# Nanobody variants against Leptospira RuvC

The target is the Holliday junction resolvase RuvC from Leptospira.

Target sequence: MSVLKSVPSFEKSQFDALDEKILIGIDPGVNTGFAAYSRESRKLVHVATYGVLKAQDEVLAYWEKDKSLCLLIEDARKRKWFGDNAGAKRMGAGSVKRDCKLWEEFCNKNGIPFRLVHPKKGGTKNKPAEFQILTGWTGRTSSHARDAAMIVYGRGRY

Starting nanobody sequence: QVQLVETGGGLVQPGGSLRLSCTASGFAFEYAYMNWVRQAPGKGLEWLSLITGPSGKTSYADSVKGRFTISRDNAKNTLYLQMNSLQPDDTAVYFCARQVNLQPPISLDDLTHWGQGTQVTVSS

Predicted complex (target, then binder):
């Protein structure tokens, strides 16, 4: 079956039409950033760092409870590397791109809706204290977990 | 096992109307984004319309806006396409398809599961 380009009418309405109650942000990698945002309560309900298999198990647990779920997966294939250590970051980018593809395959296999999202320039800008003030999350976090949280935090009204 | 079965195709005169149905099984239909796509004789696939999950938001290709209406009945696990003001150019096989990758812009590769299609022929 031939692949056709998408029509322009998809671009804005689909992006703005987030339909799901729970959004899970995924920062792919061996240390996977994982965050769940409830659009009903407008709060982060889960912020953690996991190995990839544990992160997938957590997604499946959410999926079993409520099918109103969408994963927002950071797409490293679209990342632009900037700053003083850009060379070192680019050297690691191949493994992160492969990890992103693993997440797509996981979602396709399980029928779990997902979106690929643009990474932020230069990675996270929020230190733990700034993150706590911004989001209200008081638990311990890694930079990976905070990056995942910032993918989903505040996205759309339910 | 995911299944999508289209029905309601047939022969219709120009200016006529037809309603297609797509019965779904094997997945949580009410939460799935669902699409209609057609393939005219000797042509490639043309995306027509999308309906989102519970909110039921819709989008249409310019070629069918105002003439076609996508809808769903979640209690019956059924997707519909109401087609009005049909013209010979609407002659095609019509497919329903389930979407999993929701990232715009959407390509037809993002439609992971397809029905077998139903033939619509518009001829005088």

All structures and binding outcomes here are computed, not measured.

## The CDR loops around target D19, K67 and F114

Q: Binder S55 in CDR2 hydrogen-bonds to target D19, and I106 in CDR3 grazes target S6, F10 and Q14. Which way does S55I+I106Y shift predicted affinity?

A: Neither way; predicted affinity is about unchanged, and the start remains the running best. In a shifted pose, I55 trades its hydrogen bonds for packing on target D19 and Y158, while Y106 skims target E11 and F15. A new hydrogen bond from binder Y33 to target E20 may compensate.

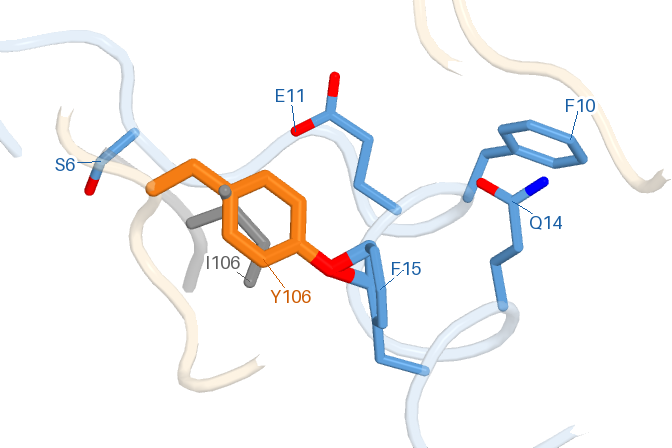
I106Y (old side chain gray, new orange) near target F10, E11 and F15 (blue). Only one of the repeated predictions is pictured each time, with dashes for its possible hydrogen bonds; the description keeps to bonds found in a majority of the models.

Q: Binder A28 in CDR1 contacts target K67. V100 in CDR3 lies against target G111 and F114, hydrogen-bonding backbone to backbone with the latter. Is predicted binding diminished in A28T+V100L?

A: No, it is predicted to be enhanced, and this variant becomes the running best. Both positions keep their contacts and L100 also reaches target N108, though binder Q103 loses its hydrogen bond to target L116. Leucine's longer reach may help, but T28 could also contribute.

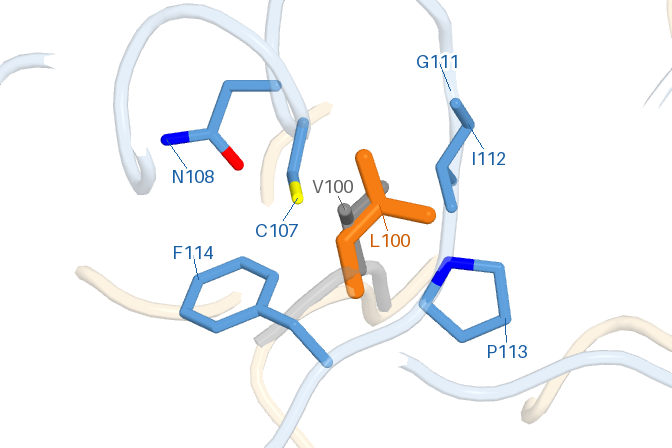
V100L beside target N108, G111 and F114.

Q: Binder S55 bonds to target D19, and L100 contacts target N108, G111 and F114. Following S55T+L100F, how does predicted binding compare with the running best?

A: It is predicted to be far worse, with no reliable pose. Both side chains grow, but whether either crowds the target is unclear.

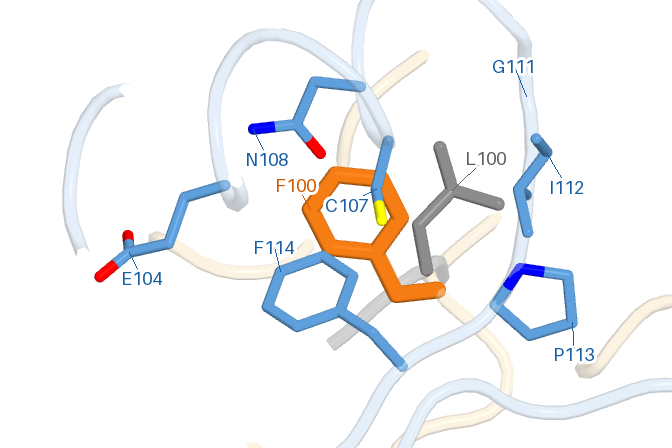
L100F laid onto the earlier pose, near target N108, G111 and F114.

Q: Binder Y31 in CDR1 rests on target K67 and S68, while S107 in CDR3 brushes target V7 and P8. Which way does Y31E+S107L move predicted affinity?

A: Downward; affinity is expected to drop sharply. The complex cannot be modelled with confidence. Glutamate could attract the lysine, but may be a poor replacement for tyrosine's broad ring.

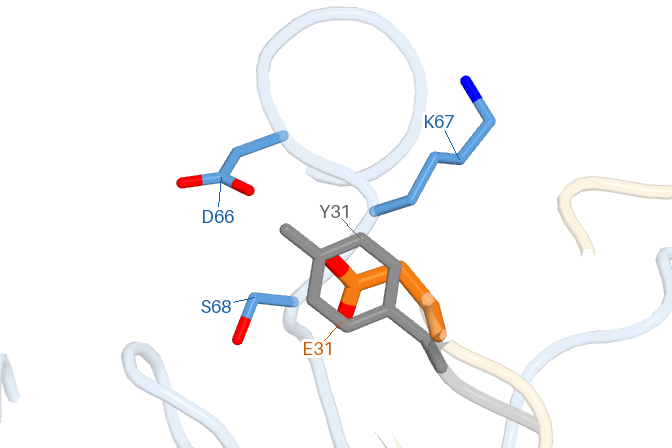
Y31E beside target D66, K67 and S68.

Q: Binder T28 touches target K67. L102 in CDR3 packs against target P113 and R115 and pairs with the backbone of target F114. Does T28D+L102D diminish predicted binding?

A: Yes, predicted binding falls greatly, and the pose is uncertain. One plausible cost is stripping water from a charged aspartate where leucine used to pack.

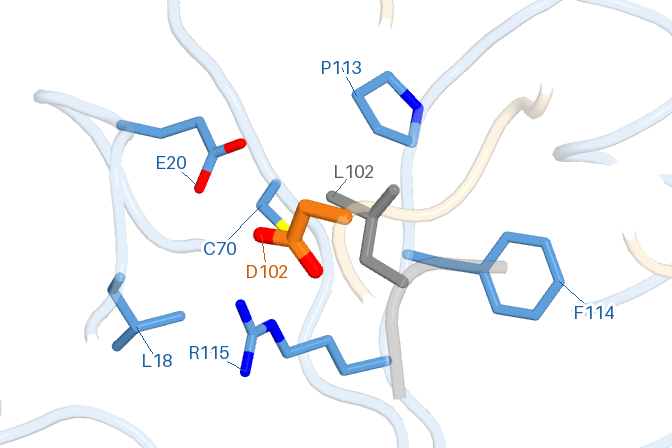
L102D laid onto the earlier pose, near target P113, F114 and R115.

Q: Binder L100 meets target N108, G111 and F114, and I106 now rests on target F10. After L100F+I106L, how does predicted binding compare with the running best?

A: It is modelled as comparable, and the variant is not kept. The pose shifts, with F100 lying along target G111 through F114 and keeping its backbone bond, while L106 grazes target L4. Added CDR1 contacts may offset the hydrogen bonds lost by binder G53 and R98.

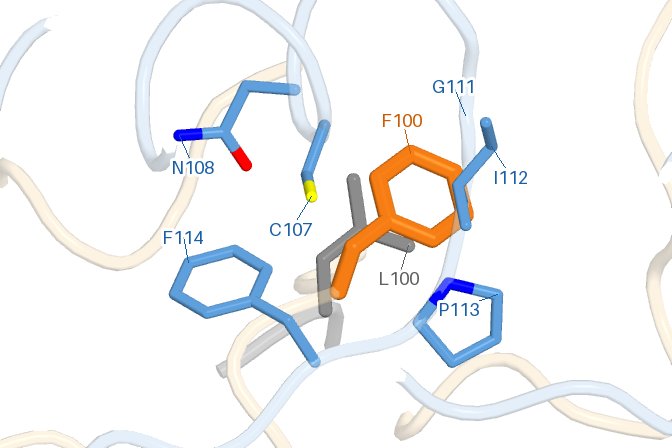
L100F beside target G111, I112, P113 and F114.

Q: Binder Y31 lies against target K67 and S68, and L108 in CDR3 skims target P8. In which direction does Y31Q+L108T shift predicted affinity?

A: Steeply downward in the prediction, with no dependable pose. Both substitutions remove nonpolar surface, which may weaken packing.

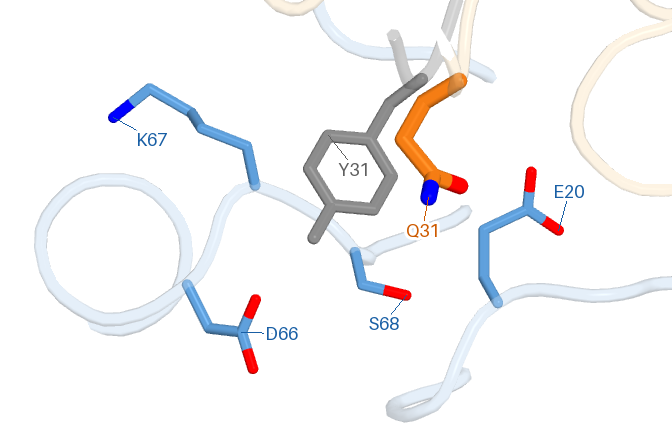
Y31Q near target E20, K67 and S68.

Q: In CDR1, binder Y31 contacts target K67 and S68, and Y33 contacts target D19. Is predicted binding diminished in Y31N+Y33F?

A: Yes, a large loss is predicted, and the binder's placement is unresolved. Losing the ring at 31, the hydroxyl at 33, or both could be responsible.

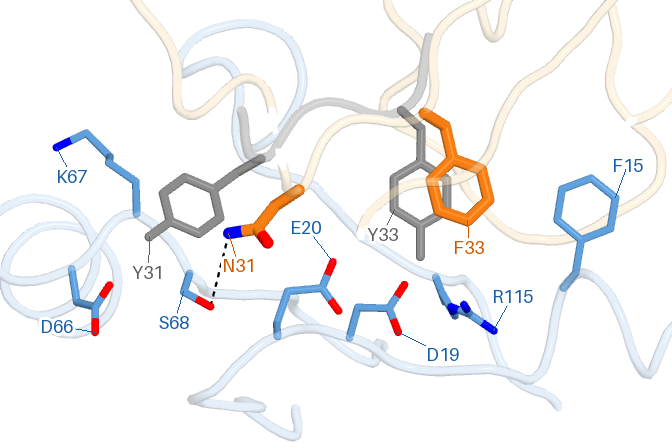
Y31N+Y33F near target D19, E20, K67 and S68.

Q: Binder T52 in CDR2 touches target F15, and L102 lies along target P113 through R115. Following T52V+L102I, how does predicted binding compare with the running best?

A: It is computed to be far worse, without a trustworthy pose. Sizes hardly change, so the lost hydroxyl at 52 or the branch beside the backbone at 102 may matter.

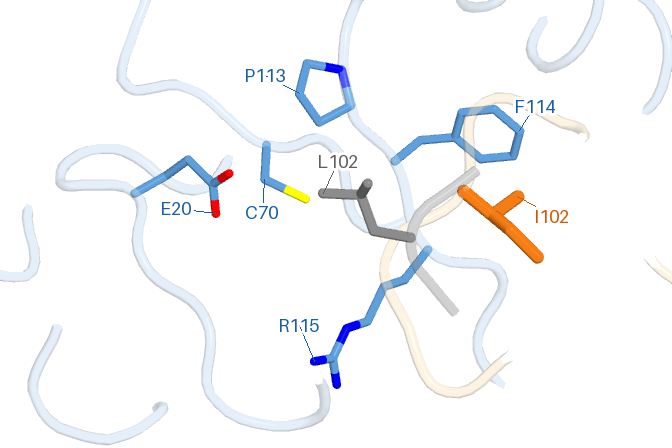
L102I beside target P113, F114 and R115.

Q: Binder P54 in CDR2 grazes target D19, while L102 packs against target P113 and R115. Which way does P54L+L102I shift predicted affinity?

A: Downward; affinity is expected to drop. In a shifted pose, L54 packs against target D19 and bonds to it through the backbone. I102 retains target F114 and R115 but loses P113, suggesting that leucine's shape fits better, though its effect is not isolated.

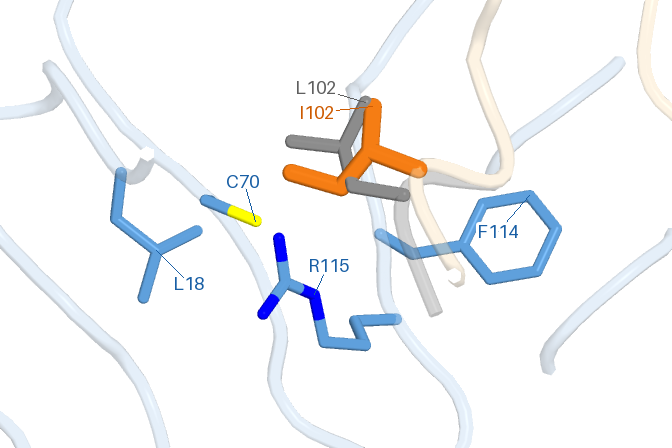
L102I near target F114 and R115, with the old binder laid onto the new pose.

## CDR3 and the target helices

Q: Binder L100 contacts target N108, G111 and F114, and S107 brushes target V7 and P8. Is predicted binding diminished in L100Y+S107R?

A: Yes, it is predicted to weaken. The pose shifts, and Y100 keeps its backbone bond to target F114 but no longer packs there, while R107 finds no steady partner. The larger, polar side chains may add bulk without useful contact.

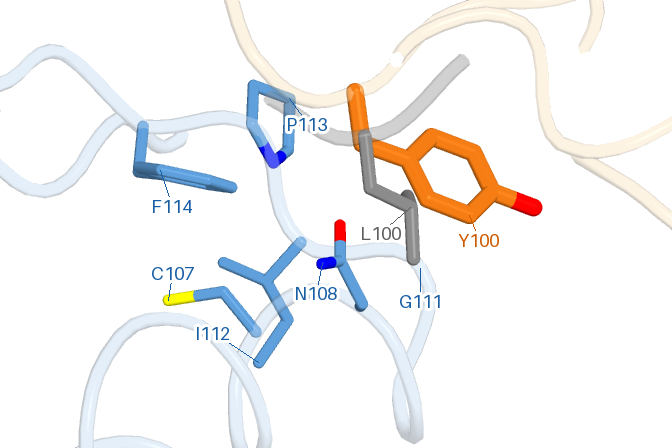
L100Y beside target N108, G111 and F114.

Q: Binder P54 skims target D19, and P104 in CDR3 rests on target F15. After P54D+P104A, how does predicted binding compare with the running best?

A: It is predicted to be much worse, and no convincing pose emerges. Removing both prolines may loosen the loops, and D54 could repel target D19.

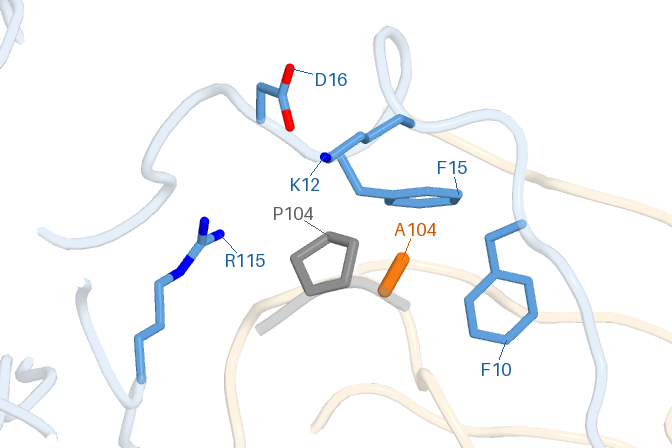
P104A laid onto the earlier pose, near target F10, F15 and R115.

Q: In CDR3, binder D110 has no steady target contact, and T112 only grazes target N108. Which way does D110H+T112H move predicted affinity?

A: Upward; affinity is expected to rise, and this variant becomes the running best. H112 packs against target N108, while H110 stays without a partner. Elsewhere, binder Y33 gains a hydrogen bond to target E20, and binder Q103 regains its bond to target L116. The ring at 112 may reach the helix better, though removing the charge at 110 could also help.

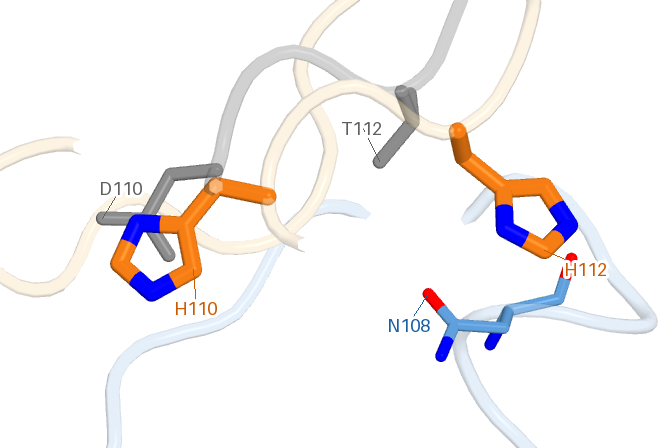
D110H+T112H with target N108.

## CDR1 and the target loops

Q: Binder Y31 rests on target K67 and S68, and Y33 hydrogen-bonds to target E20 and the D19 backbone. Does Y31L+Y33E diminish predicted binding?

A: Yes, predicted binding falls severely, leaving no reliable pose. Both rings are gone, and E33 would probably face the acidic target pair D19 and E20.

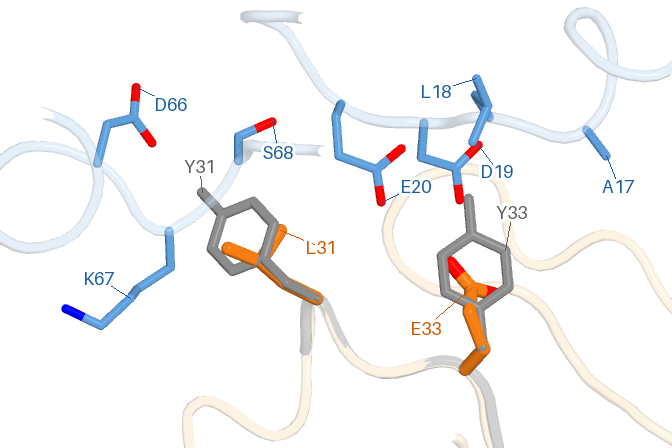
Y31L+Y33E laid onto the earlier pose, near target D19, E20, K67 and S68.

Q: Binder Y31 contacts target K67 and S68, while P54 brushes target D19. Following Y31E+P54Y, how does predicted binding compare with the running best?

A: It is modelled as far worse. E31 hydrogen-bonds to target S68, and the Y54 backbone to target D19. However, position 31 loses target K67, binder Y33 loses target E20, and binder L100 loses target N108. The new bonds apparently cannot replace those contacts.

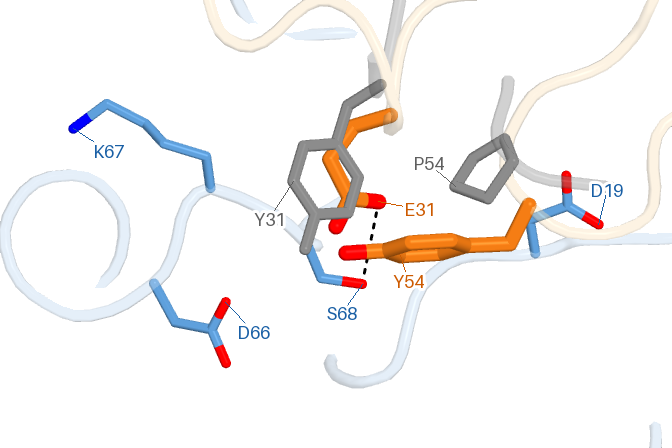
Y31E+P54Y near target D19, K67 and S68.

## CDR2 and CDR3 near target D19 and R115

Q: Binder S55 hydrogen-bonds to target D19, and R98 in CDR3 to the backbone of target G111. Which way does S55D+R98K shift predicted affinity?

A: Downward; a large drop is predicted, with the pose unresolved. Aspartate may repel target D19, and the shorter lysine may miss arginine's bond.

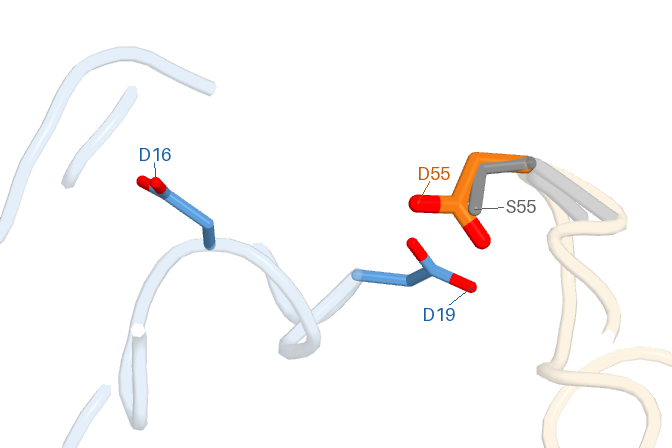
S55D laid onto the earlier pose, near target D16 and D19.

Q: Binder S55 bonds to target D19, and I106 now skims target L4, S6 and V7. Is predicted binding diminished in S55D+I106Y?

A: Yes, it is predicted to fall greatly. D55 keeps the backbone bond but puts its negative charge beside target D19, while Y106 merely grazes target P8. Repulsion is the likelier cause, since I106Y is tolerated alongside the uncharged S55I in the starting design.

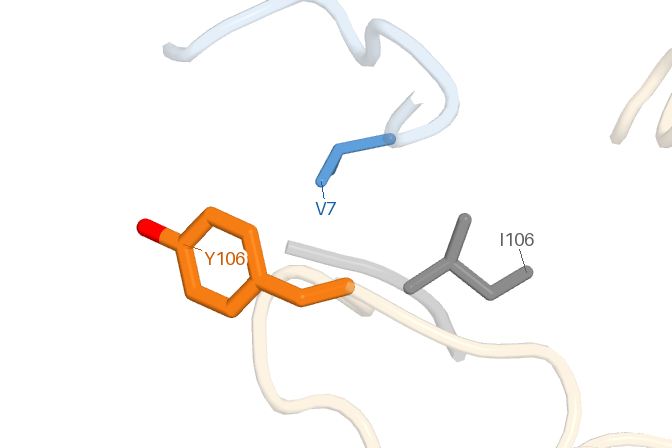
I106Y near target V7, with the old binder laid onto the new pose.

Q: Binder K57 in CDR2 brushes target A17, and P104 now contacts target E11. After K57R+P104E, how does predicted binding compare with the running best?

A: It is predicted to be comparable, so the running best stands. R57 bonds to the backbone of target A17 and forms a salt bridge with target D19. E104 touches target F10 and forms another with target R115. The cost of desolvating these charges or losing proline's rigidity may cancel the gains.

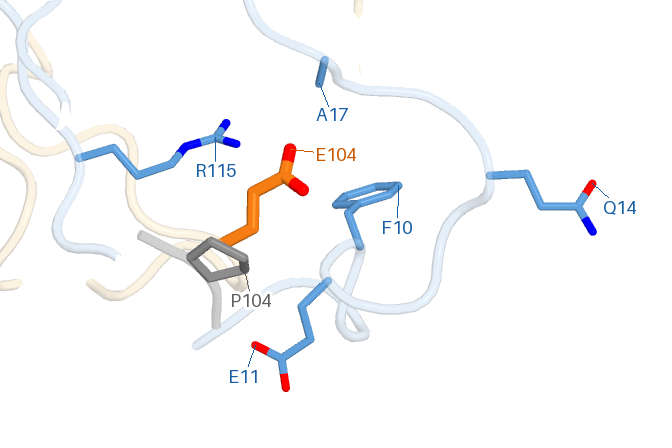
P104E near target F10, E11 and R115.

## The whole interface

The overall best carries A28T+V100L+D110H+T112H and is predicted to bind far better than the start, with a confidently modelled interface.

Final sequence: QVQLVETGGGLVQPGGSLRLSCTASGFTFEYAYMNWVRQAPGKGLEWLSLITGPSGKTSYADSVKGRFTISRDNAKNTLYLQMNSLQPDDTAVYFCARQLNLQPPISLDHLHHWGQGTQVTVSS

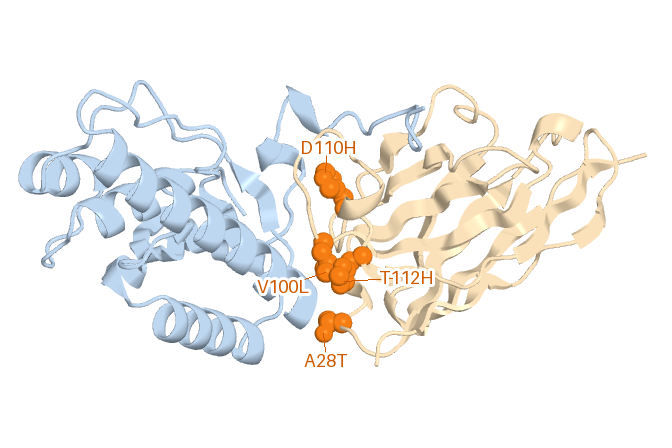
The final complex, with target pale blue, binder pale orange and side chains that differ from the start as orange spheres.

The predictions favor a CDR3 that pairs with the target strand at F114 through the backbones of binder positions 100 and 102. Leucine suits both, although phenylalanine at 100 is tolerated in one pairing. Binder R98 and Q103 add hydrogen bonds to the target backbone, and H112, introduced with H110, packs against target N108.

In CDR1 and CDR2, they favor binder T28 and an aromatic Y31 against target K67, Y33 bonding to target D19 and E20, and an uncharged residue at 55. Framework W47 and L50 cover target S6, V7 and F10.

The predictions disfavor acidic side chains at binder 33, 54 and 55, near target D19, and every variant replacing Y31 or L102. Extra hydrogen bonds or salt bridges do not guarantee a predicted gain. Because the substitutions come in pairs, each single-position preference remains an inference.